Side-chain swaps in a minibinder against YhbS

The target is YhbS, a predicted N-acetyltransferase from Halobacteriales, and the sequence used may be just one domain of it. All structures and effects on binding here are computed by structure prediction, not measured.

Target sequence: MTVRPATPDEHLSVMRIVNAAMLETDASEVKERIEEETVLVAEEENRILGTAVLDPRDSGTHIDAIAVLRARRGQGIGRELVETARERLGRLTAEFDPKVRPFYESLGFDIESVEDREERLLGTLEREH

Starting binder: REYFARISIFEEDDRYYGFAFLYDENGDPELGVELSADREVDEEEFRELLLAYFIAALRYFFR

Predicted starting complex, target first:
């Protein structure tokens, strides 16, 4: 399994995985991010198993979407996506529902409540160095 | 048991692409269909075709 930037011909595959995970992303925006090399894919034998759509910001990089094929969850693919994003882009942030808190906790994110939004959590993962 | 459904349509390079998914109460996919077509078909016609495929899949799933 390899984690790498998505290529332009992988746009539909990325959209498929994101939609299968019940995540809302703008297709035009994802296409632009692919061209900027801020979309990562986890691939194995030329099959895309997961993706992370990233949004670089002045203070760090936000994870706009992260998804792994349902049949392949629990195999460390999401961890590899996050760790590669951290290595390439530094400090990460994510906003998520409490039910996915265990995933982000297991990766070492510092988690806090969003004061104006009930049932939303904000996670931060600092640059490794 | 509760299920959720979502239909998503976007266009790229003069083609429509569409996904329709059925999710369980946790947001995990149970069933999905996808379709693409040239833009000679307008978006409403494409949506109706995607929905027809999805309904057929739902009828099988819930039989």
């Amino acid at each position: 399994m390899t984690v790498r930037p998505a290529t332009p011909d992988e746009h539909l595959s990325v959209m498929r995985i994101v939609n299968a995970a019940m995540l809302e992303t703008d297709a035009s925006e994802v296409k632009e991010r692919i061209e900027e090399e801020t979309v990562l894919v986890a691939e194995e034998e030329n099959r895309i198993l997961g993706t992370a759509v990233l949004d670089p910001r002045d203070s760090g990089t936000h994870i706009d979407a992260i998804a792994v094929l349902r049949a392949r969850r629990g195999q460390g693919i999401g961890r590899e996506l996050v760790e590669t994003a951290r290595e390439r882009l530094g400090r990460l942030t994510a906003e998520f529902d409490p039910k996915v808190r265990p995933f982000y906790e297991s990766l070492g994110f510092d988690i806090e409540s969003v004061e104006d939004r009930e049932e939303r959590l904000l996670g931060t993962l600092e640059r490794e160095h | 048991r509760e299920y959720f459904a979502r239909i998503s349509i976007f266009e790229e390079d003069d083609r429509y692409y569409g996904f329709a998914f059925l999710y369980d109460e946790n947001g995990d996919p149970e069933l999905g269909v996808e379709l693409s077509a040239d833009r000679e078909v307008d978006e409403e016609e494409f949506r109706e075709l995607l929905l027809a495929y999805f309904i057929a899949a739902l009828r099988y799933f819930f039989r």

The 63-residue binder lays its strands across a mostly helical site. Its Phe10, Tyr17, Phe19 and Phe21 cover the target's helix from Leu12 to Ala20, while its Phe4 and Tyr23 meet target Met22 in the following loop. Salt bridges join binder Arg6 to target Glu24, and binder acids to target Arg16, Lys31, Arg70 and Arg73. Every swap is in the binder, and each mutant is made from and compared with the best design so far.

Problem. What does E12I+Y23W+P29V do to the starting design?

Solution. The calculation favors it, and all three swaps are kept. Binder Ile12 trades the glutamate's polar bonds to target His11 and Lys31 for packing against both His11 and Leu12. Binder Trp23 stays against target Met22, its hydrogen bond moving from the backbone of target Asn19 to that of Ala20. Binder Val29 keeps target Ala20 but loses Arg70. More nonpolar contact may help, though no single swap can be credited.

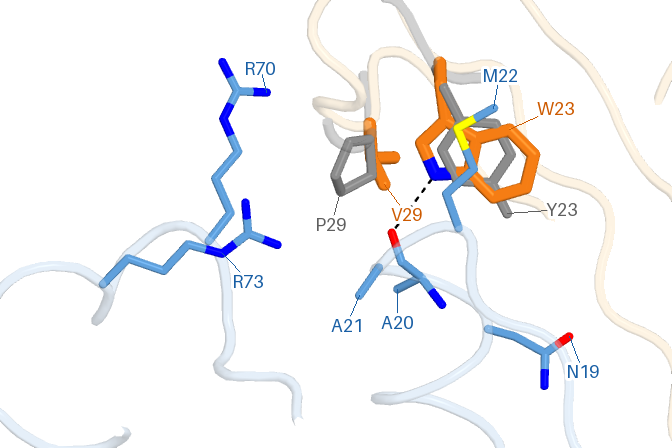
Y23W and P29V near target Ala20, Met22 and Arg70, with old side chains gray, new ones orange and target residues blue. Only one of the repeated predictions is pictured each time, with dashes for its possible hydrogen bonds; the text counts only contacts that most of the models share.

Problem. How does F4Y+R6F+F19K fare?

Solution. It is strongly disfavored, and no reliable complex is predicted. The binder loses Arg6's salt bridge to target Glu24, and its Lys19 would put a positive charge beside target Arg16, where phenylalanine packed. Either could hurt.

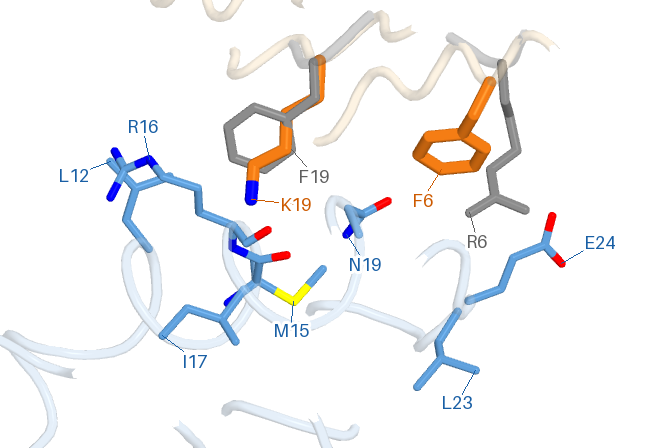
F19K and R6F, overlaid on the earlier pose, near target Arg16, Asn19 and Glu24.

Problem. What follows from F21Q alone, in the second strand?

Solution. The calculation disfavors it heavily and cannot place the binder with confidence. Binder Phe21 lay against target Asn19 and Ala20, and a flexible, polar glutamine probably cannot replace that flat, nonpolar cover.

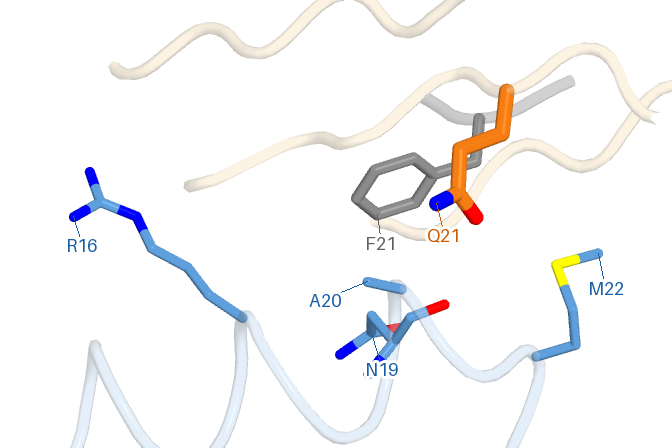
F21Q near target Asn19 and Ala20.

Problem. How does F4G+W23T+V29W compare?

Solution. This mutant is disfavored. Binder Gly4 loses target Met22, and binder Thr23 only grazes it, giving up the hydrogen bond to target Ala20. Binder Trp29 takes over that bond and reaches target Met22 and Arg70, but packing on target Met15 and Glu24 fades. The new ring apparently cannot repay the losses.

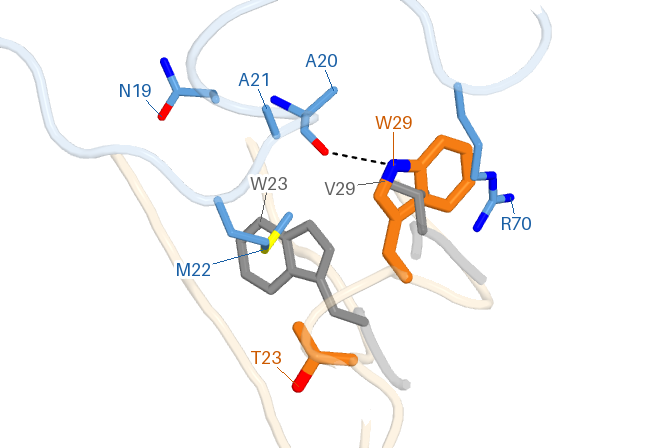
V29W and W23T near target Ala20, Met22 and Arg70.

Problem. What happens with F4Y+W23I+E34T?

Solution. It is disfavored by a wide margin, with no dependable binding position. Binder Ile23 cannot offer tryptophan's hydrogen bond to target Ala20, and binder Thr34 cannot form glutamate's salt bridge to target Arg16. Their effects cannot be separated from that of F4Y.

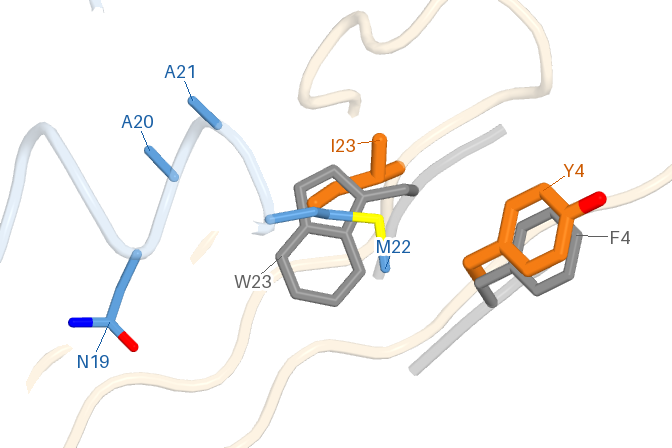
W23I and F4Y near target Ala20 and Met22.

Problem. What is the effect of I12R+F19V+D28E?

Solution. The calculation strongly disfavors it and leaves the complex uncertain. Binder Arg12 brings charge where isoleucine touched target Leu12, and binder Val19 is much shorter than the ring that spanned target Met15, Arg16 and Asn19. D28E keeps its charge, making it a less obvious suspect.

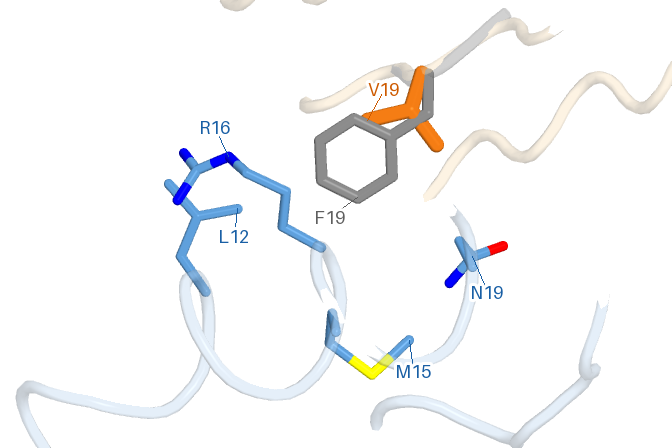
F19V, overlaid on the earlier pose, near target Met15, Arg16 and Asn19.

Problem. Where does F10Y+F19Q+F21M land?

Solution. It is sharply disfavored, without a trustworthy fit. All three binder phenylalanines along the target helix change together. Added polarity near target Leu12 and Met15 could be costly, as could losing the ring over target Ala20.

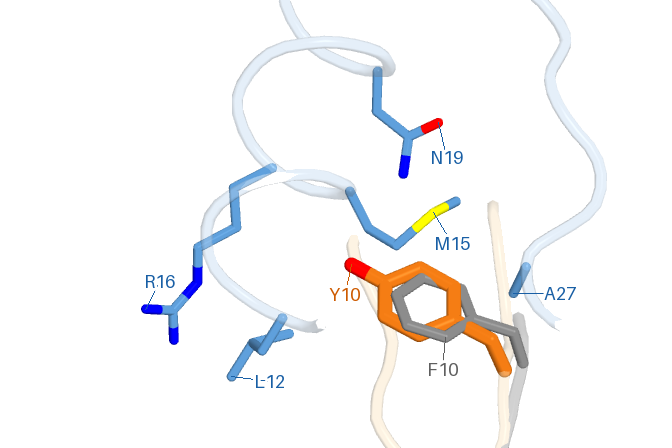
F10Y near target Leu12, Met15 and Ala27.

Problem. How does the calculation judge R6E+F10W+Y17I?

Solution. It is greatly disfavored, and no firm arrangement emerges. Binder Glu6 would face target Glu24, turning attraction into likely repulsion. Binder Trp10 may also crowd target Met15 and Ala27, while Y17I removes a ring from target Leu12.

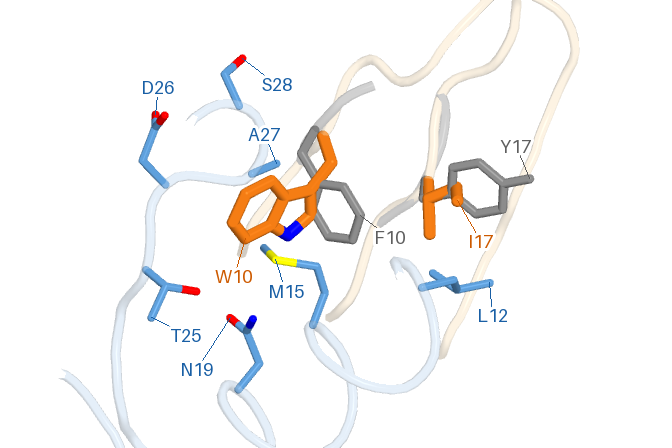
F10W and Y17I, overlaid on the earlier pose, near target Leu12, Met15 and Ala27.

Problem. What comes of F19L+F21I+V29F?

Solution. This mutant is heavily disfavored, its placement unresolved. The swaps are all nonpolar, but they remove two rings from around target Asn19 and add one beside target Ala20. Shape presumably matters as well as hydrophobicity, though the responsible swap is unknown.

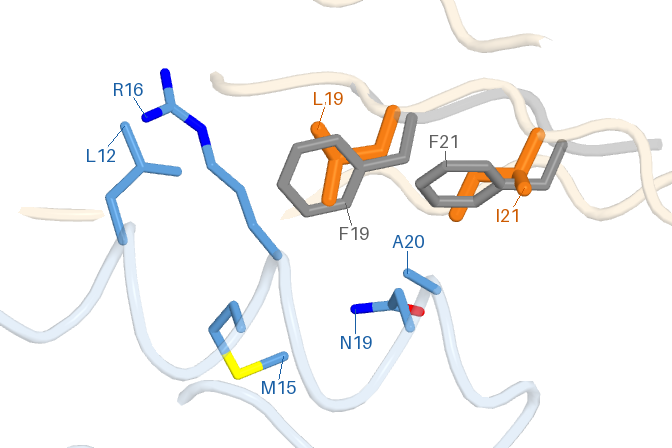
F19L and F21I near target Arg16, Asn19 and Ala20.

Problem. What does R6Y+F21L+D28V do?

Solution. The calculation disfavors it severely and finds no convincing complex. The binder gives up the charges that paired with target Glu24 and Arg73, along with the ring over target Asn19 and Ala20. Any of these losses could contribute.

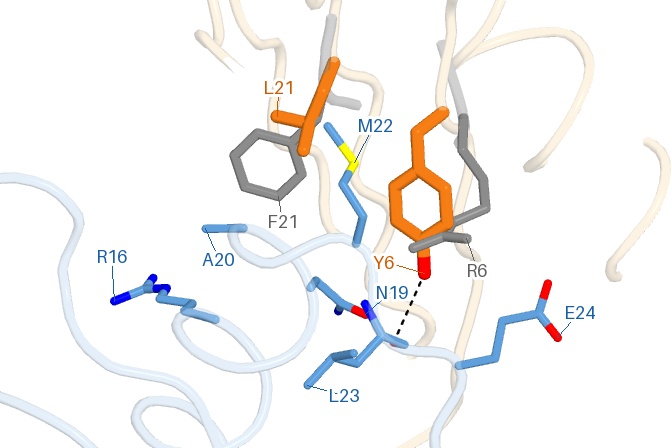
R6Y and F21L near target Asn19, Ala20 and Glu24.

Problem. How does F4W+R6L+F21P turn out?

Solution. It is strongly disfavored, and the predicted docking is unreliable. Binder Leu6 cannot pair with target Glu24, and a larger ring must fit beside target Met22. Binder Pro21 lacks both the aromatic ring and a backbone NH, so it may disturb the strand itself.

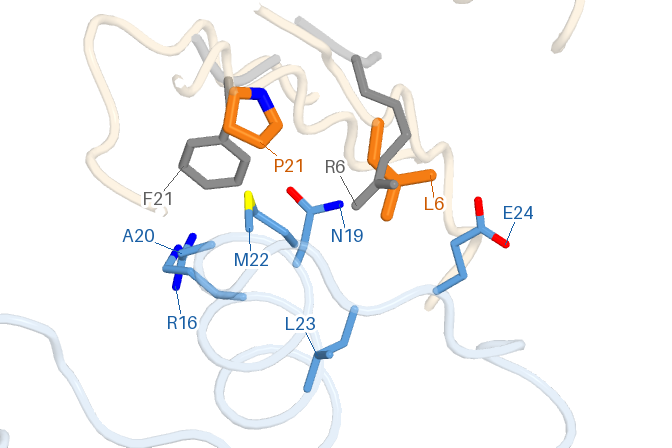
R6L and F21P near target Asn19, Ala20 and Glu24.

Problem. What is the result of R6Y+F19E+G27M?

Solution. Here the mutant is disfavored by a large margin, with no secure fit. The salt bridge to target Glu24 goes, and binder Glu19 puts charge where a ring covered target Met15. Replacing binder Gly27, which only brushed target Met22, may also strain its loop.

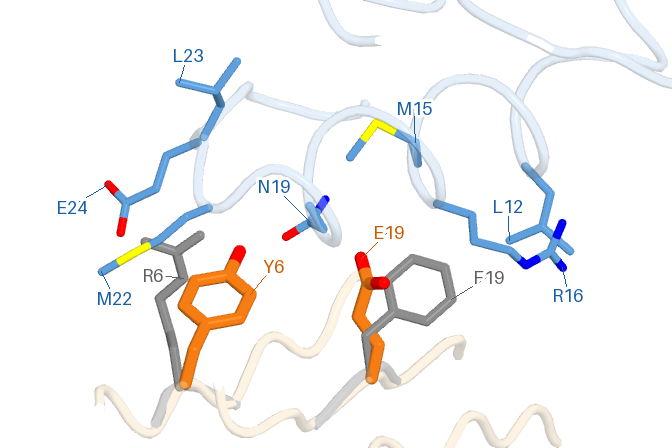
R6Y and F19E, overlaid on the earlier pose, near target Met15, Arg16 and Glu24.

Problem. What does G32S do in the third strand?

Solution. The swap is favored by the calculation and carried forward. Neither glycine nor serine makes lasting contact with the target, so the contacts do not explain the gain. Serine may steady the strand, since glycine tends to suit sheets poorly.

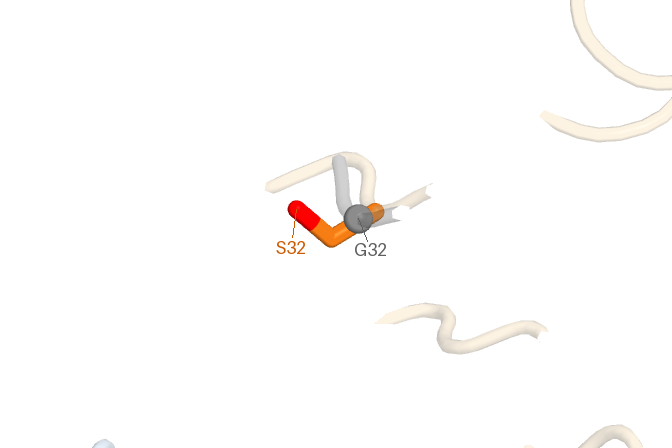
G32S, with no target residue close enough to draw.

Problem. How does F19D fare on its own?

Solution. It is strongly disfavored. Binder Asp19 gains a salt bridge to target Arg16 but abandons the packing on target Leu12, Met15, Arg16 and Asn19. Binder Ser8 also loses its hydrogen bond to target Asn19, and binder Val29 leaves target Ala20. The charge pair seems a poor exchange for nonpolar cover.

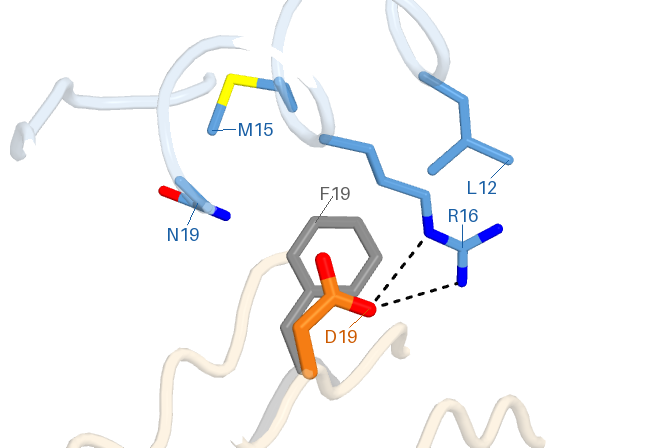
F19D near target Leu12, Met15, Arg16 and Asn19.

Problem. What about V41L, in a loop?

Solution. The calculation is essentially indifferent, and the swap is not kept. Neither side chain has a stable contact with the target, which fits the lack of change.

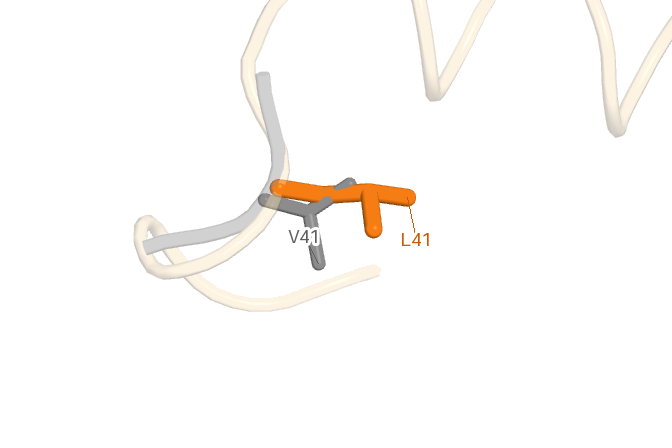
V41L, with no target residue close enough to draw.

Problem. How does R1G+S8T+F19L compare?

Solution. The calculation favors this mutant, which becomes the best design so far. Binder position 1 has no steady target contact before or after. Binder Thr8 keeps serine's hydrogen bond to target Asn19, and its branched side chain generally suits a strand. Binder Leu19 packs only against target Asn19, less widely than phenylalanine, so the contacts leave the gain unexplained. Leucine is tolerated in this setting, with binder Phe21 intact, but cannot be given the credit.

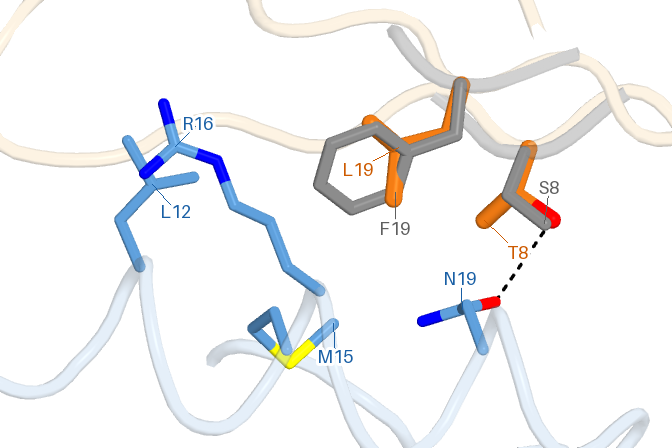
F19L and S8T near target Met15, Arg16 and Asn19.

Problem. What happens with L19N+F21W+E34Q?

Solution. It is heavily disfavored, and the binder's position becomes uncertain. Binder position 19 turns polar, binder Trp21 may be too bulky over target Asn19 and Ala20, and binder Gln34 lacks the charge that paired with target Arg16.

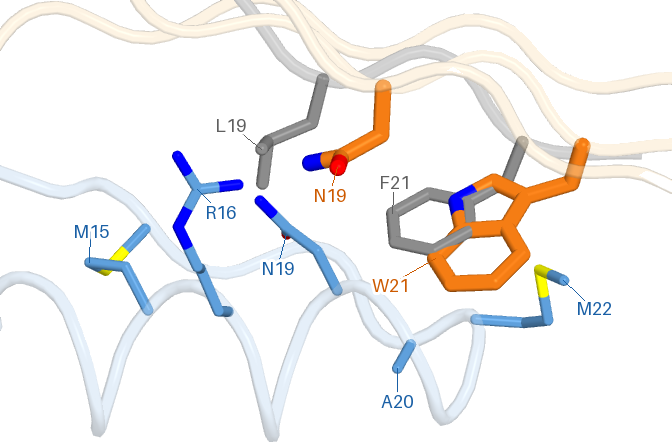
F21W and L19N near target Arg16, Asn19 and Ala20.

Problem. What does F10Q do alone, in the first strand?

Solution. The calculation disfavors it sharply and yields no credible complex. Binder Phe10 rested on target Leu12, Met15 and Ala27, a nonpolar patch that an amide probably covers poorly.

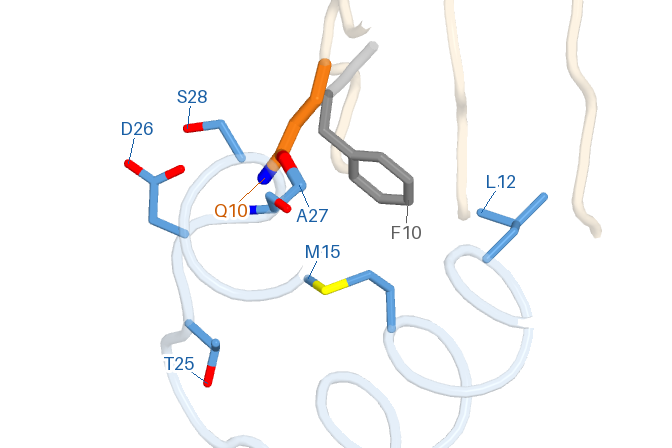
F10Q near target Leu12, Met15 and Ala27.

The best design overall carries R1G+S8T+E12I+F19L+Y23W+P29V+G32S. The calculation favors it strongly over the start and predicts its interface with confidence.

Final binder: GEYFARITIFEIDDRYYGLAFLWDENGDVELSVELSADREVDEEEFRELLLAYFIAALRYFFR

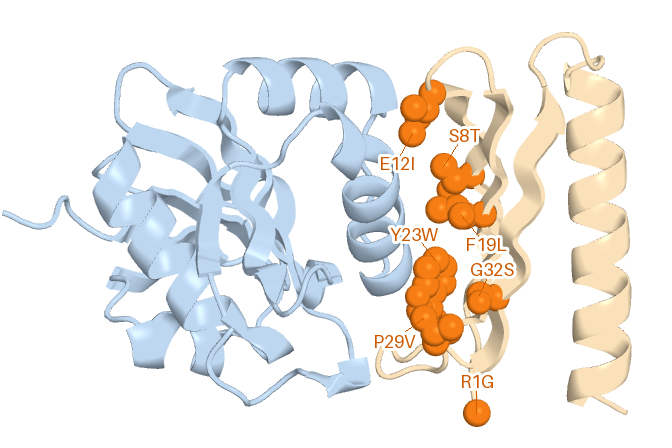
The final complex, with the target pale blue, the binder pale orange and side chains that differ from the start as orange spheres.

For this target, the predictions favor a nonpolar sheet face with charged partners around it. The clearest evidence is for binder Phe10, on target Leu12, Met15 and Ala27, and binder Phe21, on target Asn19 and Ala20. Glutamine alone at either position is strongly disfavored, as is every combination that replaces either ring. At binder position 19, the predictions accept phenylalanine or, in the final setting, leucine. Charged or polar residues there appear only in disfavored mutants, even when a salt bridge forms.

Support for the rest comes from combined swaps and modelled contacts, so it is less certain. The favored binder has Ile12 and Tyr17 on target Leu12, Phe4 and Trp23 around target Met22, Val29 on target Ala20, and Thr8 hydrogen-bonded to target Asn19. Its Arg6, Asp28 and Glu34 pair respectively with target Glu24, with Arg70 and Arg73, and with Arg16. Off the interface, serine is preferred to glycine at binder position 32. The predictions argue for preserving those charge pairs and against trading the central nonpolar packing for polar contacts.